# Mutating a nanobody against a clostridial putative Se/S carrier protein-like domain-containing protein

Target: MEKYYLITFENSSGAMKTERYLKAQNFRLAVMPTPTYITKSCGISIRVEEEQGEKVKQLLERGETIYKNLYKKEENEMRKIL

Starting nanobody (each chain is numbered sequentially): QVQLVESGGGLVQAGGSLRLSCAVSGRTDALAVLGWFRQAPGKEREFVAGINWIIDKTYVADSAKGRFTISRDNAKNSVYLQMDSLKPEDTALYYCAASRLPLRRSEMRPENFDYWGQGTQVTVSS

Structure prediction before any mutation:
């Protein structure tokens, strides 16, 4: 029943670039497989802890980083935020 | 800590070309944008060109469009400004600057850049 944010990507190259940048910005991240019900394209996603979710959302909303979507996991539901 | 060192400035006749270089060192993995600004005597520092290091997208100010090209050399952690068809109005002190934030085009303003070089003088004679 963990709450977290999940960043998805079009391809692994974009995932690696974003992961590297976010780590350098001191985000606490975990690379994980993308749940198959979410995407057909890239199987690599970045999990961000809930307490950093709003900060990462603001960063992604700027439109100057690589990502496909941002999801929020709450209890029994995965919601698309971006 | 990030350090930026410009080179390549000088004196050139109108219509000529110069290539500016910015060597970037230190915690470069934390940078999102590098850019060139310039300041002519009595004027405010203005944006010239920038590159987003994450998505490899480039931006050029309207005054330099079609004449200036920004590029990156990943192996050398360097950013270049190729300046062609130079005009006397291009005379200025040119600064390399860097931001940790992935700036939008509209945010390419001096106050949004965290690190600055010392500048290199470009003088274009008539």
């Amino acid at each position: 029943m963990e709450k977290y944010y999940l960043i998805t990507f079009e391809n692994s190259s974009g995932a690696m670039k974003t992961e590297r940048y976010l780590k350098a910005q001191n985000f606490r991240l975990a690379v994980m497989p993308t749940p198959t019900y979410i995407t057909k394209s890239c199987g690599i996603s970045i999990r961000v802890e809930e307490e950093q979710g709003e900060k990462v959302k603001q960063l992604l909303e700027r439109g100057e980083t690589i990502y496909k979507n941002l999801y929020k996991k709450e209890e029994n539901e995965m919601r698309k935020i971006l | 800590q990030v350090q930026l060192v410009e080179s390549g400035g000088g004196l050139v006749q109108a219509g000529g070309s110069l290539r500016l270089s910015c060597a970037v060192s230190g915690r470069t993995d934390a940078l999102a944008v590098l850019g060139w600004f310039r300041q002519a005597p009595g004027k405010e520092r203005e944006f010239v060109a920038g590159i987003n290091w994450i998505i490899d997208k480039t931006y050029v100010a309207d005054s330099a469009k079609g004449r200036f090209t920004i590029s990156r050399d990943n192996a050398k952690n360097s950013v270049y400004l190729q300046m062609d068809s130079l005009k006397p109005e291009d005379t200025a002190l040119y600064y390399c600057a860097a931001s940790r934030l992935p700036l939008r085009r509209s945010e390419m303003r001096p106050e949004n850049f965290d690190y600055w070089g010392q500048g290199t003088q470009v003088t274009v004679s008539s």

All structures and outcomes here are predictions, and none is measured.

Mutant 1. Consider the binder mutation Y59L, which is predicted to worsen binding relative to the starting design. In CDR2, Y59 hydrogen-bonds to E64 in a target loop. Leucine is shorter and has no hydroxyl, so it cannot make that bond, a likely reason for the decline. The mutant has no reliable binding pose, and the starting design stays.

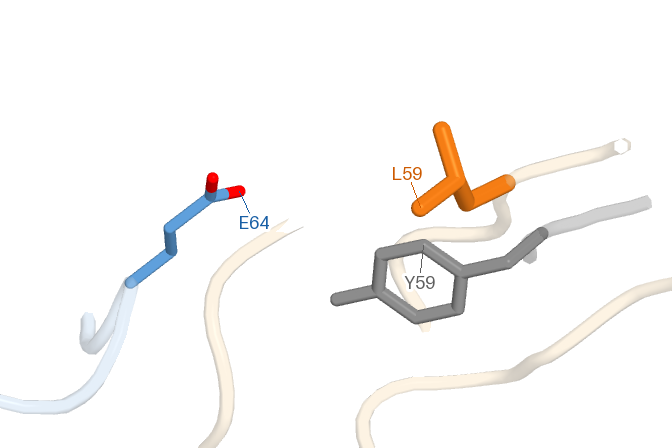
Binder mutation Y59L beside target E64, with the old side chain gray, the new one orange and the target blue. Throughout, dashed lines are the polar contacts of just the one model drawn; a bond that most other predictions lack is treated as absent in the text.

Mutant 2. With A30I and P102Y together, the binder's predicted grip loosens sharply. In CDR1, A30 hydrogen-bonds through its backbone to target Q25. In CDR3, P102 rests against target L59, E64 and T65 and makes a backbone hydrogen bond to R62. Both replacements add bulk, and tyrosine also removes proline's restraint on the loop. Either could explain why no dependable pose emerges, and neither is kept.

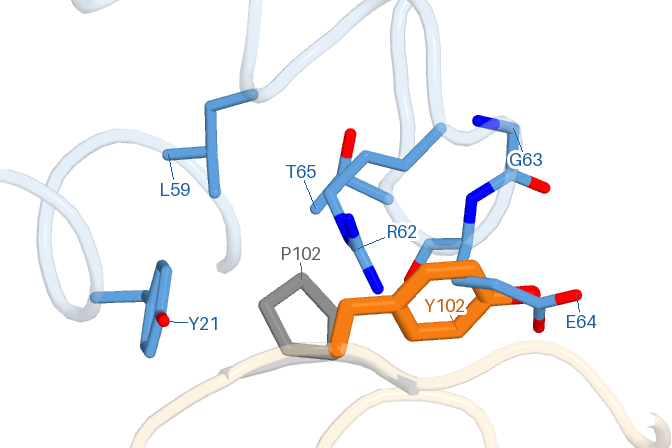
P102Y overlaid on the earlier pose, near target Y21, L59, R62, E64 and T65.

Mutant 3. Benchmarked against the best design so far, R100E ranks higher for predicted binding. Arginine and glutamate at this CDR3 position both hydrogen-bond to target Q25 and, through the backbone, to Y21. Elsewhere, binder I54 loses touch with target I66. These contacts do not explain the gain, though a negative charge may better suit a target surface bearing K17, R20 and R62. R100E is carried forward.

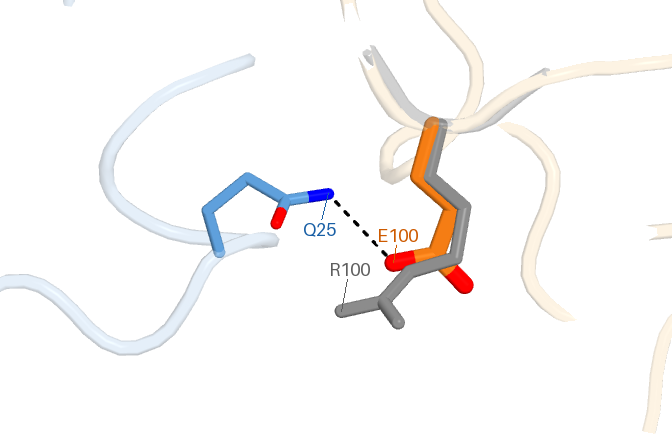
R100E beside target Q25.

Mutant 4. For R104Q, predicted affinity declines steeply. In CDR3, R104 lies against target R62 and hydrogen-bonds to its backbone. Two positive charges so close together might look like a flaw, yet neutral glutamine leaves the binder without a reliable pose. Arginine's reach and hydrogen bonding probably outweigh the repulsion, and R104 stays.

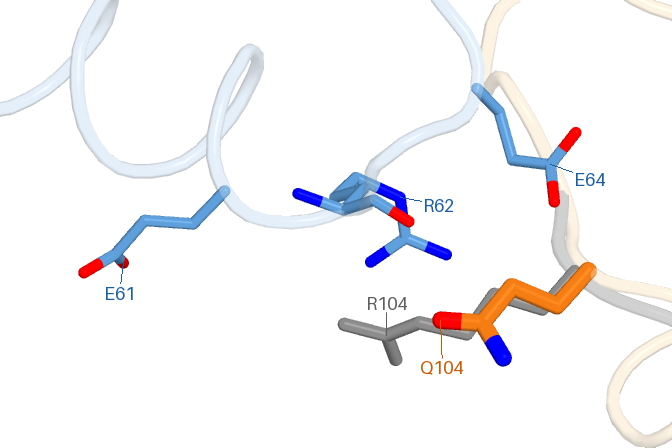
R104Q overlaid on the earlier pose, near target E61, R62 and E64.

Mutant 5. Consider A32M, which is expected to make binding much worse. The methyl group of A32, in CDR1, sits against target Y21. Methionine is also hydrophobic but much longer, and the mutant cannot be placed on the target with confidence. There is probably too little room beside the ring, and the mutation is dropped.

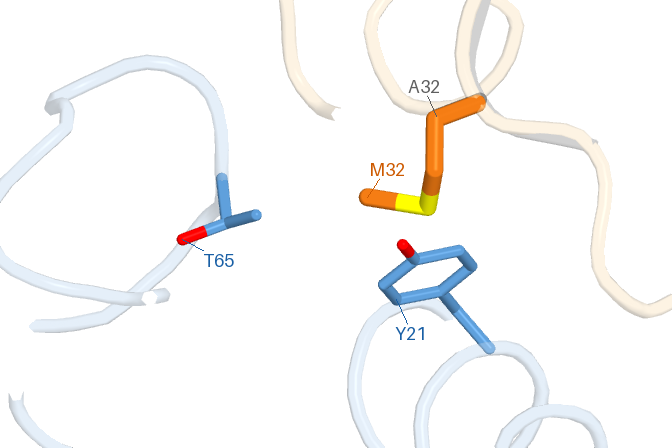
A32M overlaid on the earlier pose, near target Y21 and T65.

Mutant 6. Pairing D29V with E107T greatly loosens the modelled grip. D29 in CDR1 forms a salt bridge with target R20, and E107 in CDR3 forms one with target R62. V29 touches target A24 instead, while T107 makes no lasting contact. Binder P102 also trades target R62 and E64 for Y21 and G63. Losing the acidic partners of both arginines is a plausible cause, which a new salt bridge from binder K57 to target E64 does not offset. Neither mutation is kept.

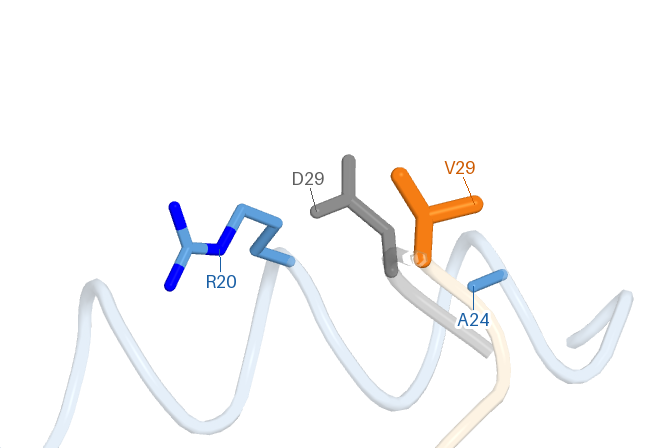
D29V beside target R20 and A24.

Mutant 7. Against the best design so far, Y59V ranks far lower for predicted binding. Valine, like leucine, cannot replace the tyrosine's hydrogen bond to target E64, and again no trustworthy pose results. Together these mutants suggest that a hydrophobic side chain alone is not enough here. Y59 stays.

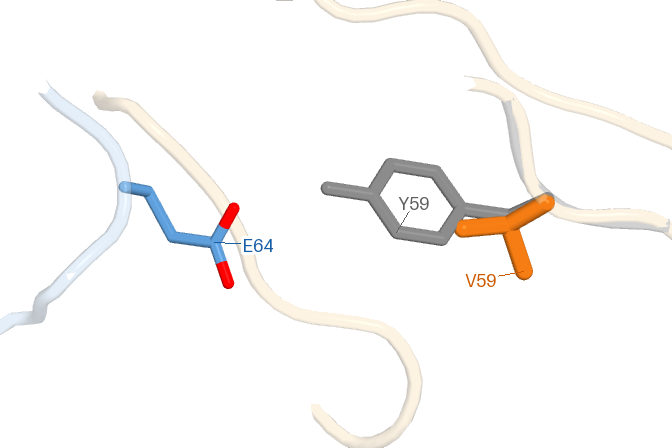
Y59V overlaid on the earlier pose, near target E64.

Mutant 8. For W53T, predicted affinity improves. Neither tryptophan nor threonine at this CDR2 position makes lasting contact with the target, but the neighboring I54 regains its contact with target I66. The effect may be indirect, with removal of a bulky ring letting the loop settle more favorably. W53T joins R100E in the best design so far.

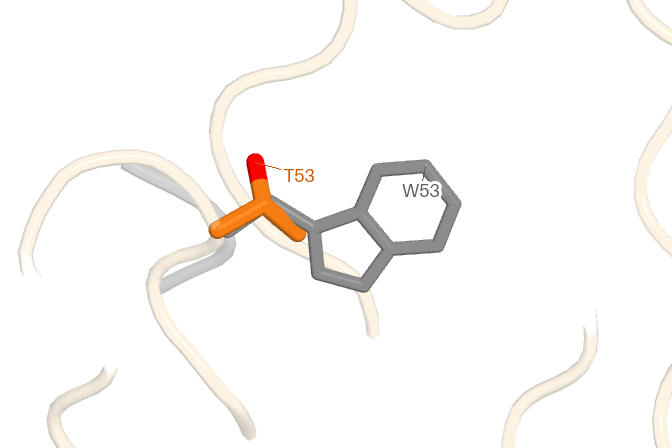
W53T, with no target residue close enough to be drawn.

Mutant 9. Consider I55V with L101F, a pair predicted to worsen binding greatly. In CDR2, I55 lies along target E64, T65 and I66, whereas the shorter valine touches only T65. In CDR3, L101 rests on target R62, and phenylalanine reaches target L59 as well. Binder N52 also gains a hydrogen bond to target E64. Lost packing at 55 or an awkward ring at 101 could be responsible, but the pair cannot tell us which. Both are dropped.

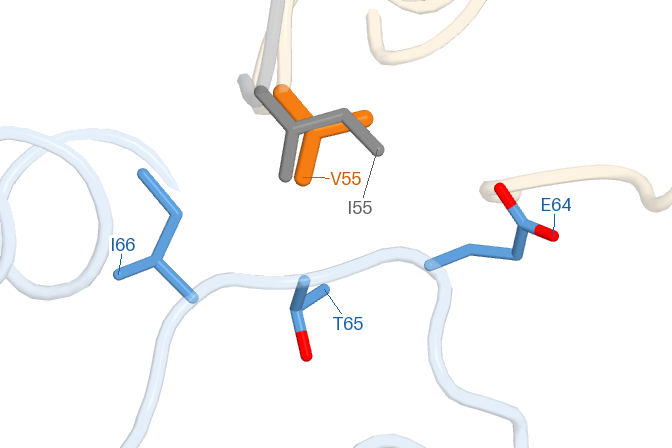
I55V beside target E64, T65 and I66.

Mutant 10. With Y59S and L101I, the predicted grip loosens. Serine has a hydroxyl but seems too short to reach target E64 as tyrosine does. Isoleucine branches closer to the backbone than leucine and only grazes target Y21 and R62, giving up the firmer contact with R62. Binder N52 gains a hydrogen bond to E64 and binder K57 a salt bridge, apparently without making up the difference. Neither mutation is kept.

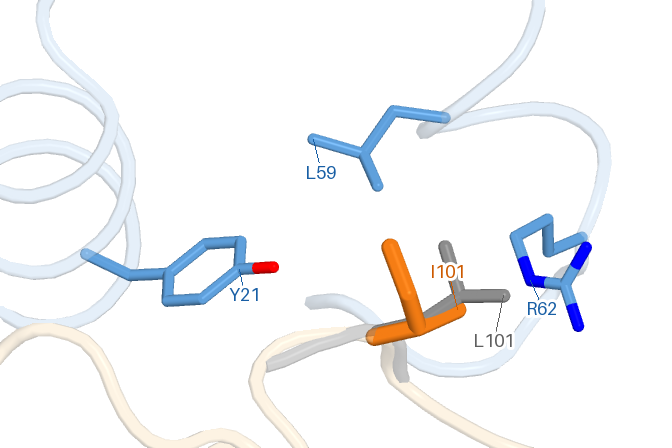
L101I near target Y21, L59 and R62.

Mutant 11. Compared with the best design so far, D29E with I54F ranks higher for predicted binding. E29 keeps the negative charge and lies against target R20, as D29 does by this stage. In CDR2, F54 retains isoleucine's contacts with target Y21, T65 and I66 and extends to K17. Binder T53 now hydrogen-bonds to K17, while D56 loses its salt bridge there and I55 lets go of target E64 and T65. The ring may fill the space between helix and loop better, though its effect cannot be separated from that of D29E. Both are carried forward.

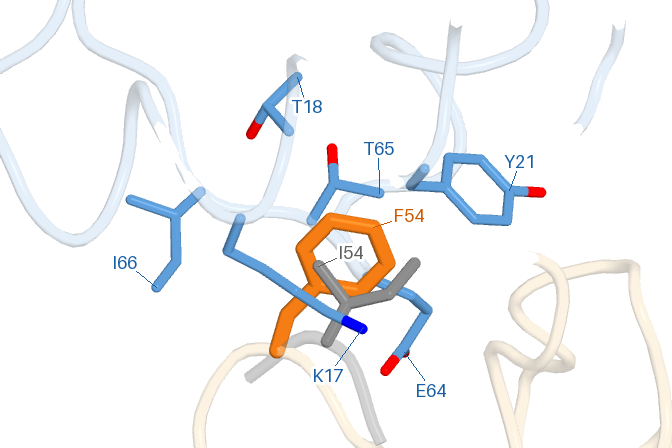
I54F among target K17, T18, Y21, E64, T65 and I66.

Mutant 12. For A32G with Y59R, predicted affinity holds about steady. Glycine gives up alanine's methyl group and only brushes target Y21. Arginine replaces the tyrosine's hydrogen bond to target E64 with a salt bridge. This fits the idea that binder position 59 needs a long, polar partner for E64, although the two mutations could have offsetting effects. The best design so far is unchanged.

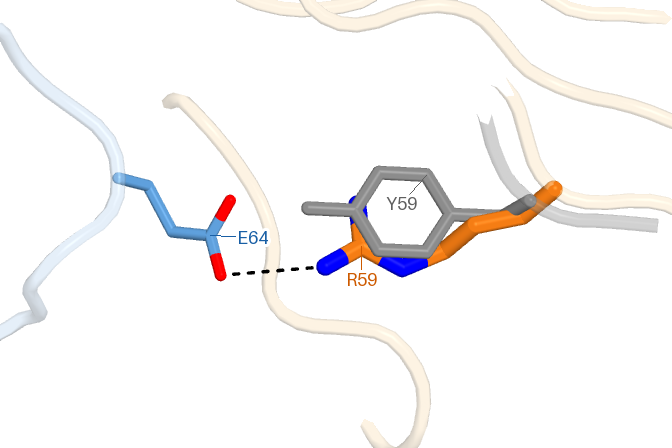
Y59R beside target E64.

Mutant 13. Consider R27L with N52D, which is expected to weaken binding severely. R27 in CDR1 hydrogen-bonds to the backbone of target A24, and N52 in CDR2 to the backbone of target E64. Leucine's side chain cannot hydrogen-bond, while aspartate lacks asparagine's donor group and brings a negative charge toward E64. Either change could account for the lack of a convincing pose, and both are dropped.

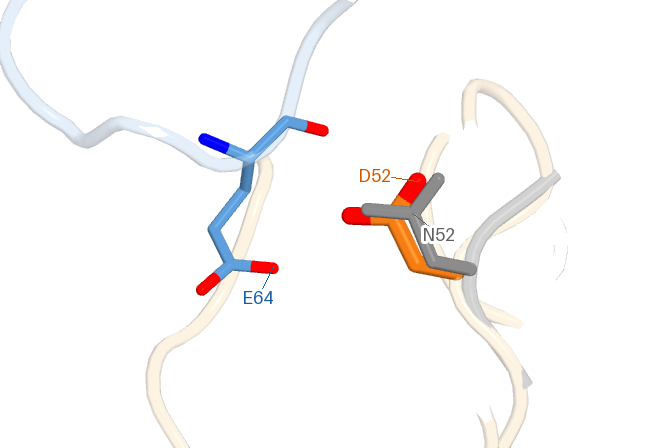
N52D overlaid on the earlier pose, near target E64.

Mutant 14. With F54L and E100R, the modelled grip loosens drastically. Where F54 touches target K17, Y21, T65 and I66, leucine reaches only Y21. Binder T53 loses its bond to K17, although I55 and D56 recover their earlier contacts. R100 bonds to target Y21 and Q25 just as E100 does, but reverses a mutation that was favorable on its own. The returning positive charge and the reduced packing may both contribute. F54 and E100 stay.

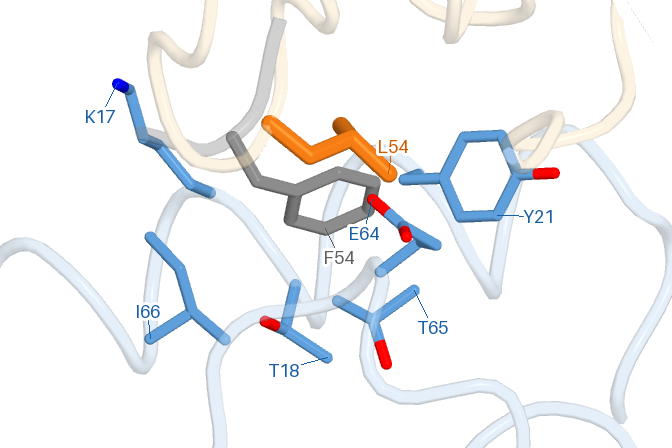
F54L among target K17, T18, Y21, E64, T65 and I66.

Mutant 15. Benchmarked against the best design so far, N52K with R104E ranks far lower for predicted binding. On charge alone, lysine should suit target E64 and glutamate should suit target R62, yet no reliable pose is found. The original N52 and R104 hydrogen-bond to the backbones of those residues, so geometry may matter more than charge pairing. That would agree with R104Q, though the cost here cannot be divided between the mutations. Neither is kept.

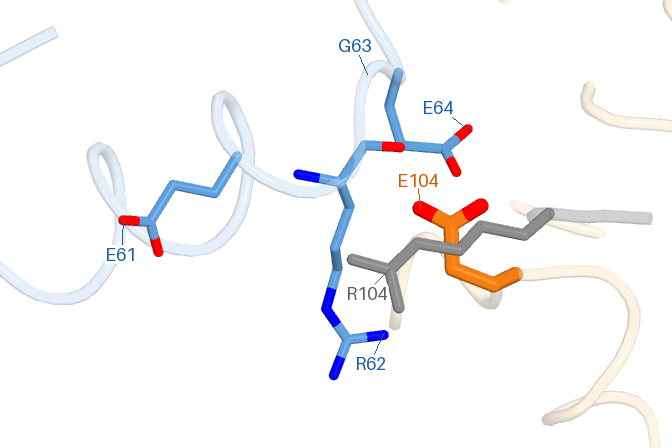
R104E near target E61, R62, G63 and E64.

Mutant 16. For T53N, predicted affinity declines. Binder T53 hydrogen-bonds to target K17, whereas N53 does so through its backbone. Threonine's compact, hydroxyl-bearing side chain may fit beside the lysine better than the longer amide, but the contacts offer only a partial explanation. T53 stays.

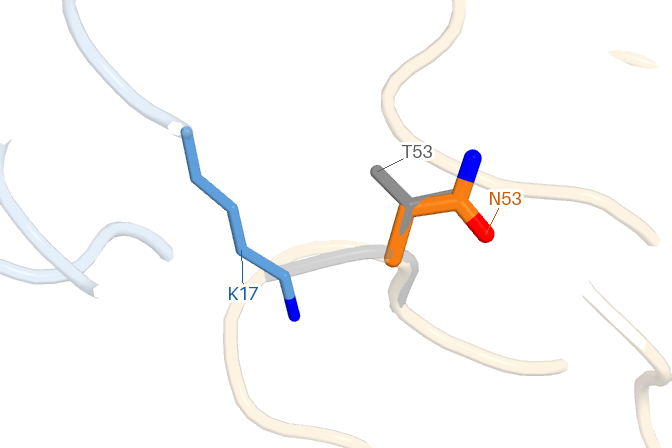
T53N beside target K17.

Mutant 17. Consider F54G, which is predicted to worsen binding greatly. Glycine removes the whole side chain that spans target K17, Y21, T65 and I66, and makes CDR2 more flexible. The mutant has no dependable pose. As a single mutation, it supports the view that hydrophobic bulk here anchors the interface, and F54 stays.

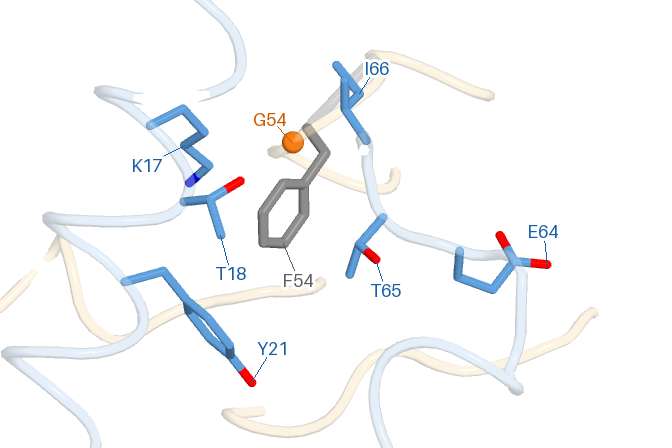
F54G overlaid on the earlier pose, among target K17, T18, Y21, E64, T65 and I66.

Mutant 18. With A32G and I55T, the predicted grip tightens. G32 again only skims target Y21, where alanine rests against it. T55 keeps isoleucine's contact with target I66 using a smaller, more polar side chain, and binder P102 loses touch with target T65. No new contact explains the gain. Relief of crowding is possible, but neither mutation is tested alone. Both are carried forward.

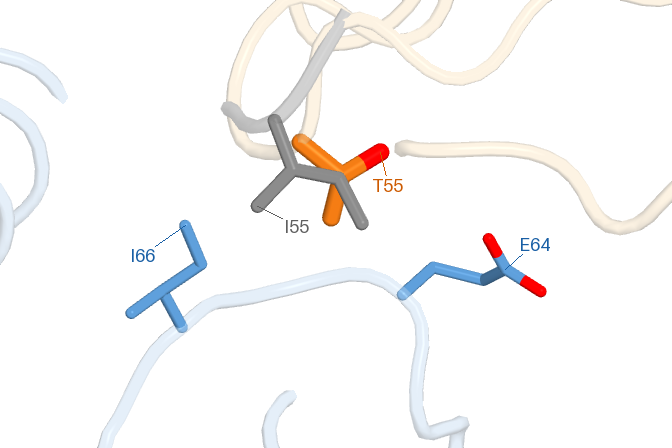
I55T beside target E64 and I66.

Mutant 18 is the best design overall, carrying D29E, A32G, W53T, I54F, I55T and R100E. It is predicted to bind far better than the starting nanobody, and its interface is modelled with confidence.

Final nanobody: QVQLVESGGGLVQAGGSLRLSCAVSGRTEALGVLGWFRQAPGKEREFVAGINTFTDKTYVADSAKGRFTISRDNAKNSVYLQMDSLKPEDTALYYCAASELPLRRSEMRPENFDYWGQGTQVTVSS

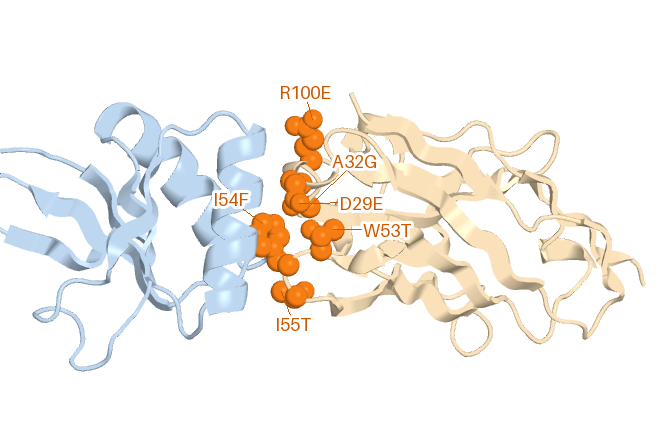
The final complex, with the target pale blue, the binder pale orange and side chains that differ from the start shown as orange spheres.

For this target, the predictions favor a large hydrophobic side chain at binder position 54, with phenylalanine lying against target K17, Y21 and T65 in the final model. Around it they favor compact residues: threonine at 53 to bond to target K17, threonine at 55 against target I66, and glycine or alanine at 32 beside target Y21. Binder L101 against target R62, and P102 against target L59 and E64, complete the packing, although neither is changed on its own.

Among the polar contacts, the predictions favor hydrogen-bond donors for target E64: asparagine at binder position 52 and tyrosine, or possibly arginine, at 59. They favor acidic binder residues at 29 beside target R20, at 100 beside target Q25 and at 107 opposite target R62. Binder R27 and A30 hold the target helix at A24 and Q25, and arginine is preferred at 104 despite the like charge nearby.

The changes to avoid, according to these predictions, are added bulk at binder position 32, a return to tryptophan at 53, loss of bulk at 54, short or purely hydrophobic side chains at 59, and replacing N52 or R104 on the strength of charge alone.